# Designing a minibinder for restriction endonuclease subunit S

This site poses a problem of mixed chemistry. The target, restriction endonuclease subunit S from the Terrabacteria group (possibly a single domain of it), presents helices on which hydrophobic side chains lie beside charged ones, along with loops that expose polar backbone. A binder has to cover the greasy surfaces while leaving the polar groups with partners or water.

Target sequence: MKPKVWEQRKLIDYLEVSSEKNRDNRFTKDDVLSVSGEYGIVNQIEFQGRSFAGASVSNYGVVENGDVVYTKSPLKSNPYGIIKTNKGIPGIVSTLYAVYKPKEITDSKFVQIYFELDSRMNSYMHPLVNKGAKNDMKVSAENALKGMVSFPKKDEQEMISLYFSNLDHLITLHQRQTDFYKKISFYYISS

Starting 94-residue minibinder: YEGLSPNERAELEFVDREAQKTKPENLSPFQRRVQKGKDIEMDALEEGTEGASDDTIAYFKKAKAESTEPSEKKVLANLIDGLEQIKKLARAQQ

Folding the sequences together gives this model.
Amino acid sequence: MKPKVWEQRKLIDYLEVSSEKNRDNRFTKDDVLSVSGEYGIVNQIEFQGRSFAGASVSNYGVVENGDVVYTKSPLKSNPYGIIKTNKGIPGIVSTLYAVYKPKEITDSKFVQIYFELDSRMNSYMHPLVNKGAKNDMKVSAENALKGMVSFPKKDEQEMISLYFSNLDHLITLHQRQTDFYKKISFYYISS
Amino acid sequence: YEGLSPNERAELEFVDREAQKTKPENLSPFQRRVQKGKDIEMDALEEGTEGASDDTIAYFKKAKAESTEPSEKKVLANLIDGLEQIKKLARAQQ
């Protein structure tokens, strides 16, 4: 029997802060990404029907496939913010977000799964918030990596992310079928 | 959200509304049942289980037996089969 012991390390051992900006303007407003709790990293205009970008996007952070995006700001729903991994094509995000690149030992999709449990996210981030400065619950891009996590080796990270990705796909497909049936039933009742 | 432009405020408000959709109070009973099974499996993996845990498989088998919806039973059957295959793969790597 092989021991399967998850390693206790700082998150900075798995991720690094990205400082890459869209200074050459190779990306445009059409390439701006946004964060959905349900769907992860999505194209902003396609998902929201509008751009929230200002006049220039040259200072927006570059997000490659596999990069991790953190909201930094408190949300009513998630007091410490949300962490999502870009599973799609490259794009850019506003300065509201932090962008992290996975290191060689990291499957970044596992990082998203690890932090989707609210109690785990809260326990991780709670000691990293600087409560002494004021009641601002912001966590800087750098400070967010200073906490401890318990991660398996990369090959197990990949097996776990594949398994949970399939579960999420089945859950999403089931929900869309239910919503479709309700819409069809309503249409026939009202016609 | 002090110090934010109107567009930045609107962006954070949208992100917050999207995050609300996955909070437990906004999930269907079936979605909550599936999420509980996912939580059981993640905890088991962190505690040293190799591949899928028997507790998680038993949980989903019970949920399938209790469900009266054919579409839910199909999803649960697929989840159980996936867990069984992960269990096999972990054993085969020994």

All structures and outcomes here come from computational prediction, so real binding may differ. Each candidate is compared with the parent, the best design up to that point.

## The binder's ends and first helix

Mutating the binder's glutamine 94 to aspartate has no predicted effect on binding. Neither side chain holds a steady contact with the target, so the new charge has no evident partner. The parent stays.

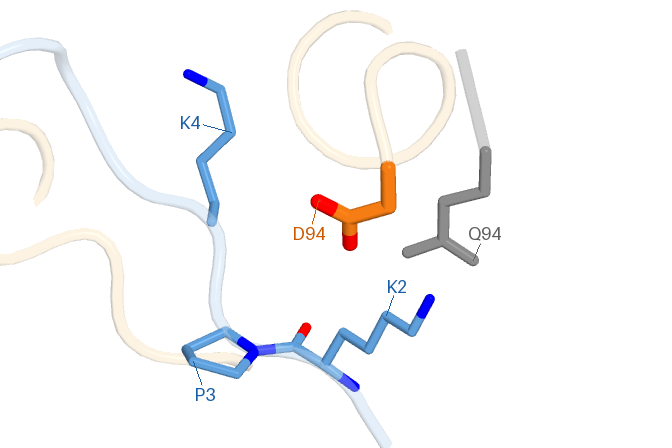
Glutamine 94 to aspartate near target Lys2, Pro3 and Lys4, with the old binder overlaid on the new pose (old side chain gray, new orange, target residues blue). Each close-up shows one of several predicted models, with close polar atoms joined by dashes; the discussion ignores those that don't recur across predictions.

With glutamate 2 to serine and alanine 10 to isoleucine, the binder is predicted to hold the target more tightly. Position 2 makes no lasting contact in either form. Ile10 rests against target Phe52 as alanine does, plausibly covering more of the ring, and binder Lys38 gains a salt bridge to target Glu116. Neither mutation can be credited alone, and both enter the new parent.

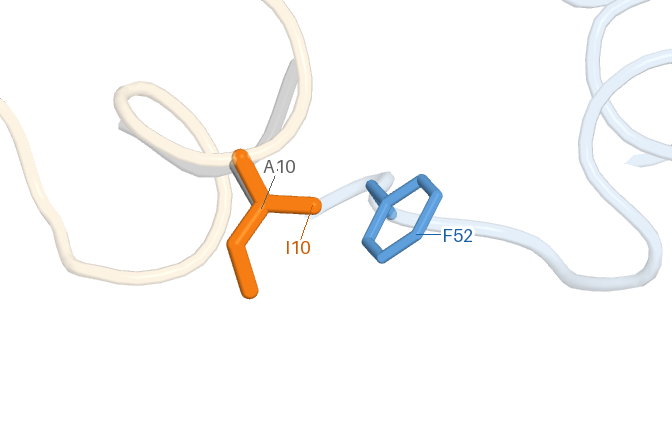
Alanine 10 to isoleucine beside target Phe52.

## The target's loops and helical face

In predicted binding, threonine 22 to arginine is neither a gain nor a loss. Both residues, in the loop after the binder's first helix, lie against target Glu38. Arginine forms no salt bridge with it despite the opposite charge, and is not kept.

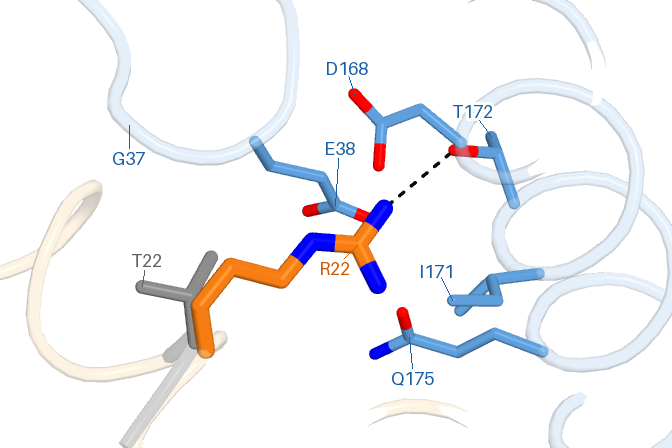
Threonine 22 to arginine, with target Gly37, Glu38, Asp168 and Ile171.

Lysine 38 to leucine is computed to be strongly unfavorable. From the binder's second helix, lysine lays its hydrocarbon stem on target Phe164 and Leu167 while its charged tip pairs with Glu116 and Asp168. Leucine preserves that packing but forfeits the salt bridges, probably leaving the acids poorly compensated beside a nonpolar group. Lysine stays.

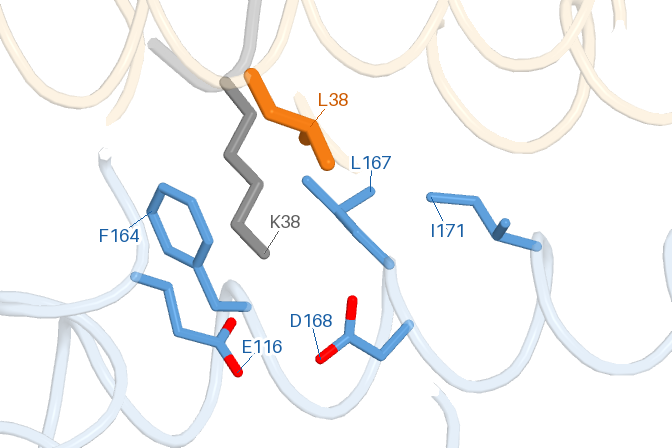
Lysine 38 to leucine among target Glu116, Phe164, Leu167 and Asp168.

Glutamate 50 to aspartate gives a candidate expected to bind more loosely, and is dropped. In the loop after the second helix, glutamate only grazes target Lys2, whereas aspartate forms a salt bridge with it. Elsewhere, binder Met42 and Leu79 lose backbone hydrogen bonds to target Arg120 and Tyr163. Those losses may outweigh the new charge pair.

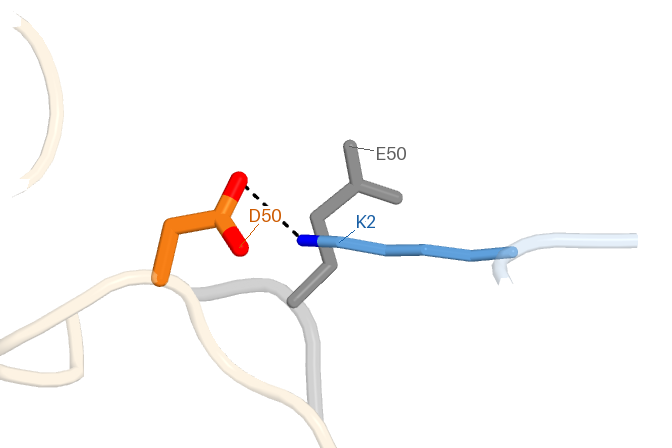
Glutamate 50 to aspartate near target Lys2, with the old binder overlaid on the new pose.

For modelled binding, aspartate 39 to asparagine is a step backward, so aspartate remains. Both sit against target Leu117 from the second helix, but binder Gln31 and Val34 now lose touch with target Ile171 and Leu167. The local contact does not explain why removing the charge hurts.

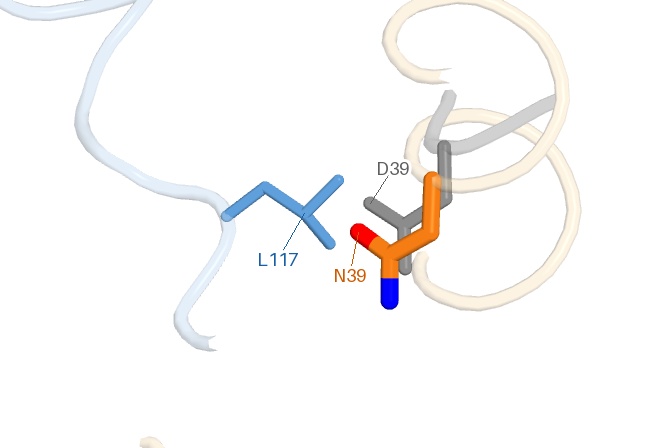
Aspartate 39 to asparagine beside target Leu117.

Glutamine 20 to glycine is predicted to be favorable. Glutamine leans on target Ser77, while glycine just brushes that residue, Gly37, Glu38 and Asn78. The binder shifts: its Glu18 gains a backbone-to-backbone hydrogen bond with target Gly37 and its Phe14 reaches Phe52, although its Asp16 gives up hydrogen bonding to Ser77. A small, flexible residue may let this binder loop settle better. The candidate becomes the parent.

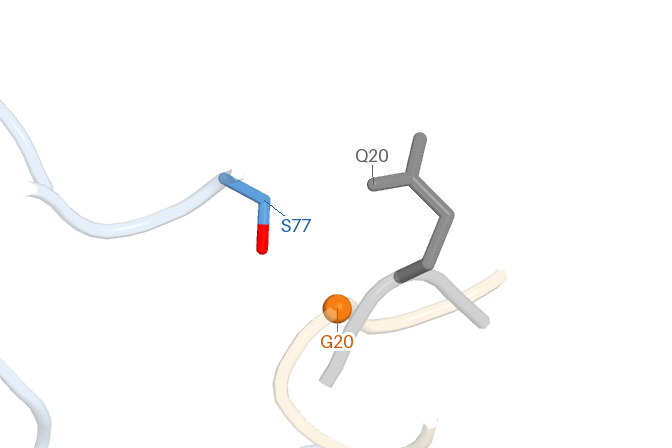
Glutamine 20 to glycine beside target Ser77.

## Around the rim

Carrying glutamate 25 to lysine and glutamate 50 to tyrosine, the binder is expected to bind much like the parent. Loop position 25 loses a faint contact with target Gln175. Glu50 rests on target Pro3 in this parent, while tyrosine merely skims Pro3, Lys4, Trp6 and Glu156, apparently finding no pocket. Neither mutation is retained.

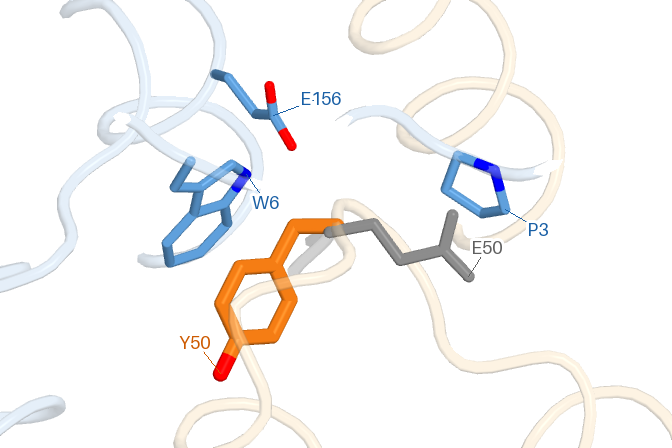
Glutamate 50 to tyrosine near target Pro3, Trp6 and Glu156.

Asparagine 78 to threonine neither helps nor harms predicted binding. This position on the binder's fourth helix makes no persistent target contact with either residue, and the parent stands.

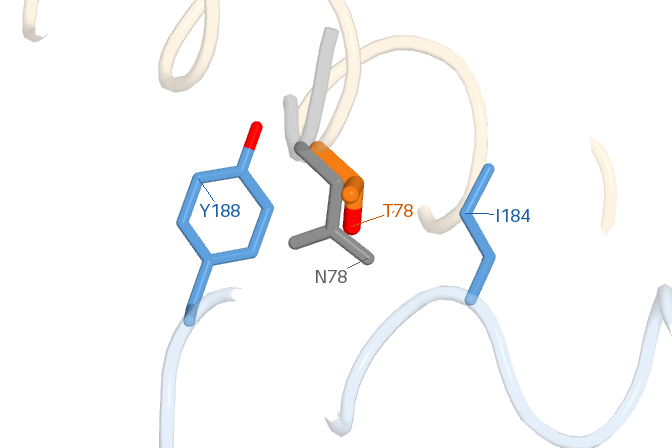
Asparagine 78 to threonine, with target Ile184 and Tyr188.

Together, lysine 21 to glycine and glutamate 41 to phenylalanine have essentially no computed effect. Glycine gives up the lysine's packing on target Gly37 and its salt bridge to Glu116. On the second helix, phenylalanine keeps the contact with target Phe164 and adds Ile160. A loss and a gain may cancel, but the pair cannot establish that, and neither is kept.

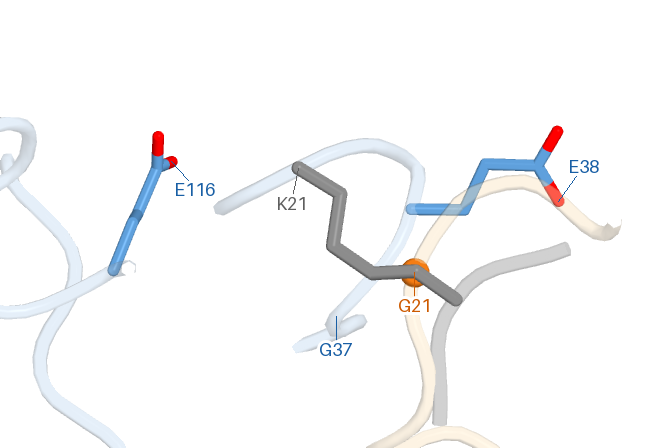
Lysine 21 to glycine near target Gly37, Glu38 and Glu116.

## The binder's fourth helix

With alanine 90 to arginine, the binder is predicted to bind more tightly. Alanine scarcely reaches target Glu156. Arginine forms a salt bridge with it and also lies along Val5 and Trp6. Its long stem and charged tip seem to suit this mixed patch, and it passes into the new parent.

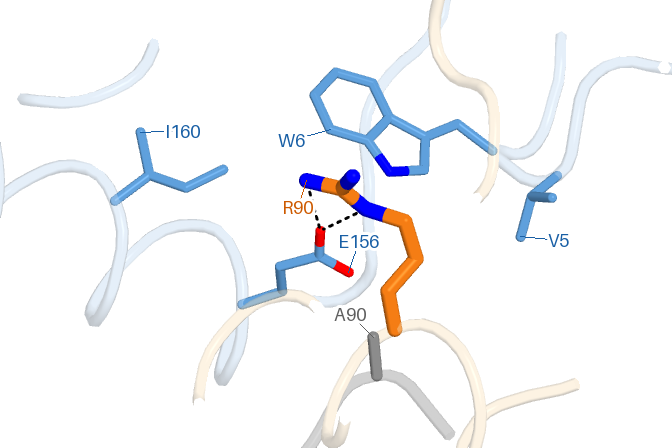
Alanine 90 to arginine among target Val5, Trp6, Glu156 and Ile160.

In terms of modelled binding, leucine 89 to serine is about level with the parent. Leucine touches target Asp155, Glu156 and Met159, while serine retains only Met159. Packing against the acids apparently contributes little. Leucine remains.

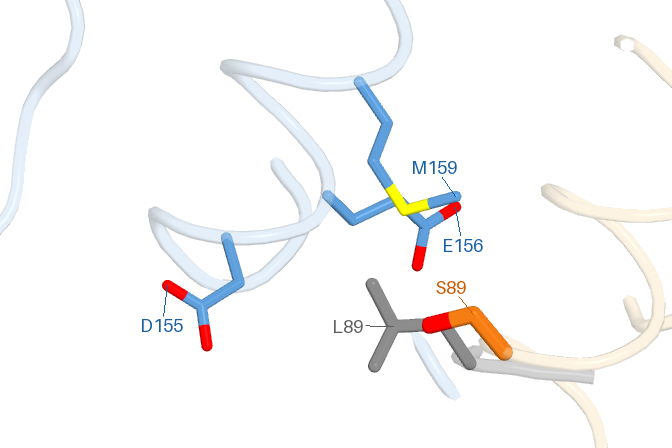
Leucine 89 to serine near target Asp155, Glu156 and Met159.

## Along the binder's first and second helices

Alanine 19 to lysine with glutamine 31 to tyrosine is predicted to be highly unfavorable. Ala19, on the first helix, nestles against target Leu75, whereas lysine meets Gly37, Ser77 and Asn78. Gln31, on the second, hydrogen-bonds to the backbone of target Leu170 and Ile171 and packs against Ile171, but tyrosine holds no steady contact. The binder shifts, and its Glu18 loses the backbone bond to target Gly37. Crowding at 19 or lost anchoring at 31 could be responsible, and both mutations are discarded.

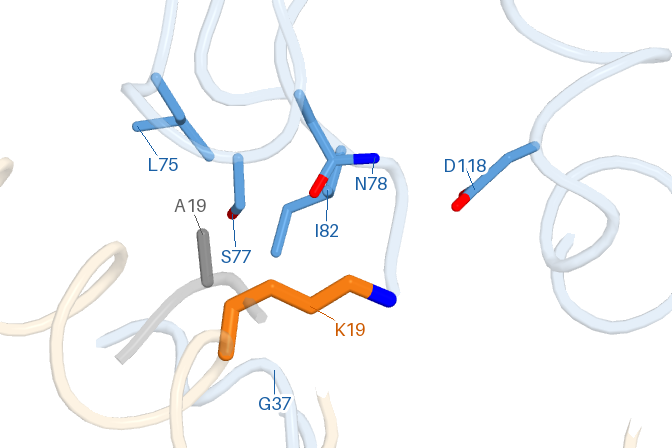
Alanine 19 to lysine near target Gly37, Leu75, Ser77 and Asn78.

Glutamate 25 to lysine, now on its own, is expected to bind just as the parent does. Either residue only grazes target Gln175, suggesting that charge matters little here. Glutamate stays.

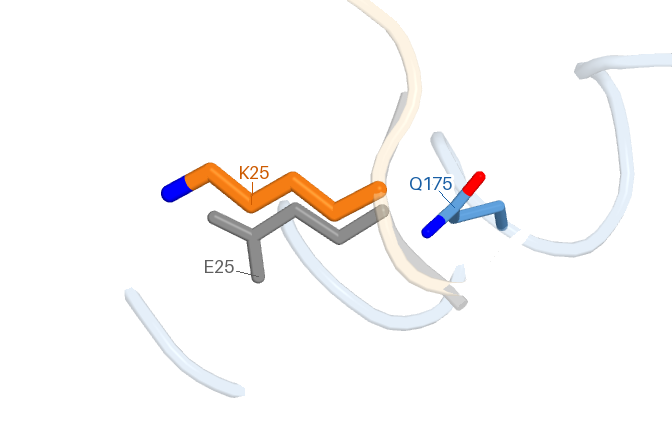
Glutamate 25 to lysine near target Gln175.

Glutamate 47 to arginine is neither an advance nor a setback in predicted binding. At the end of the second helix, Glu47 shares a backbone hydrogen bond with target Lys4, which arginine only brushes. Binder Leu45 meanwhile trades target Phe164 for Phe110 and Arg120, perhaps compensating. The parent is unchanged.

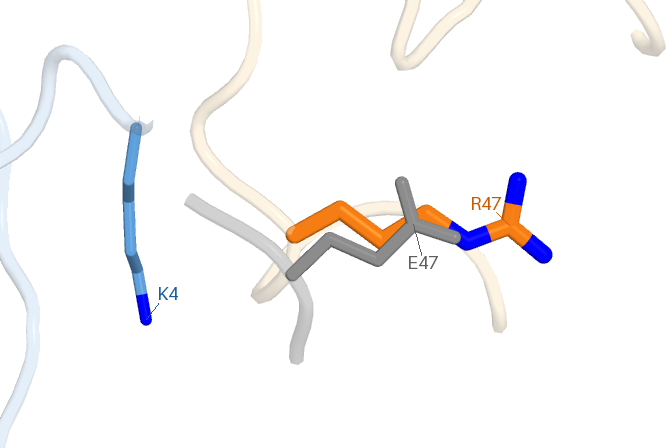
Glutamate 47 to arginine near target Lys4.

## What this target asks of a binder

The best design carries glutamate 2 to serine, alanine 10 to isoleucine, glutamine 20 to glycine and alanine 90 to arginine. It is predicted to bind far better than the starting design, with a confidently modelled interface.

Final sequence: YSGLSPNERIELEFVDREAGKTKPENLSPFQRRVQKGKDIEMDALEEGTEGASDDTIAYFKKAKAESTEPSEKKVLANLIDGLEQIKKLRRAQQ

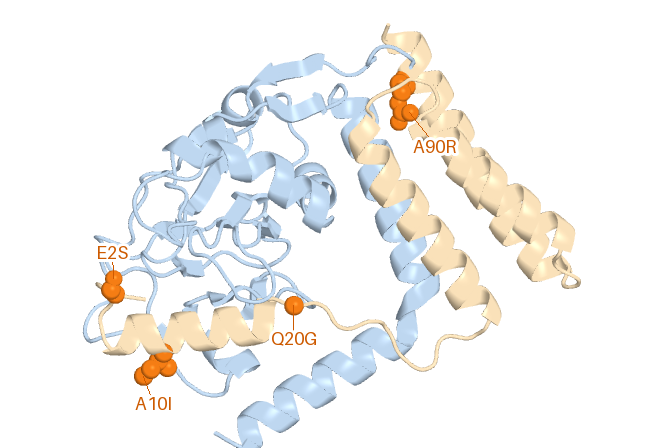
The final complex, with the target pale blue, the binder pale orange and side chains that differ from the start as orange spheres.

The predictions favor a hydrophobic center with matched charges beside it. Binder Val34, Met42, Leu45, Leu79, Leu83 and Ile86 cover the target's helical face, including Ile160, Tyr163, Phe164, Leu167 and Leu170, although none of these binder positions is varied here. Long basic side chains suit positions 38 and 90, where they can lie on nonpolar surface and reach target Asp168 and Glu156.

Against the target's loops, the models favor glycine at binder position 20. They also support isoleucine at 10 against target Phe52, and keeping small Ala19 and hydrogen-bonding Gln31, though that evidence comes only from paired mutations.

The substitutions to avoid, by prediction, are leucine at binder position 38, asparagine at 39, aspartate at 50, and lysine at 19 together with tyrosine at 31. The changes tried at 22, 25, 47, 78, 89 and 94 make little computed difference, so placing a charge near the target is not enough on its own.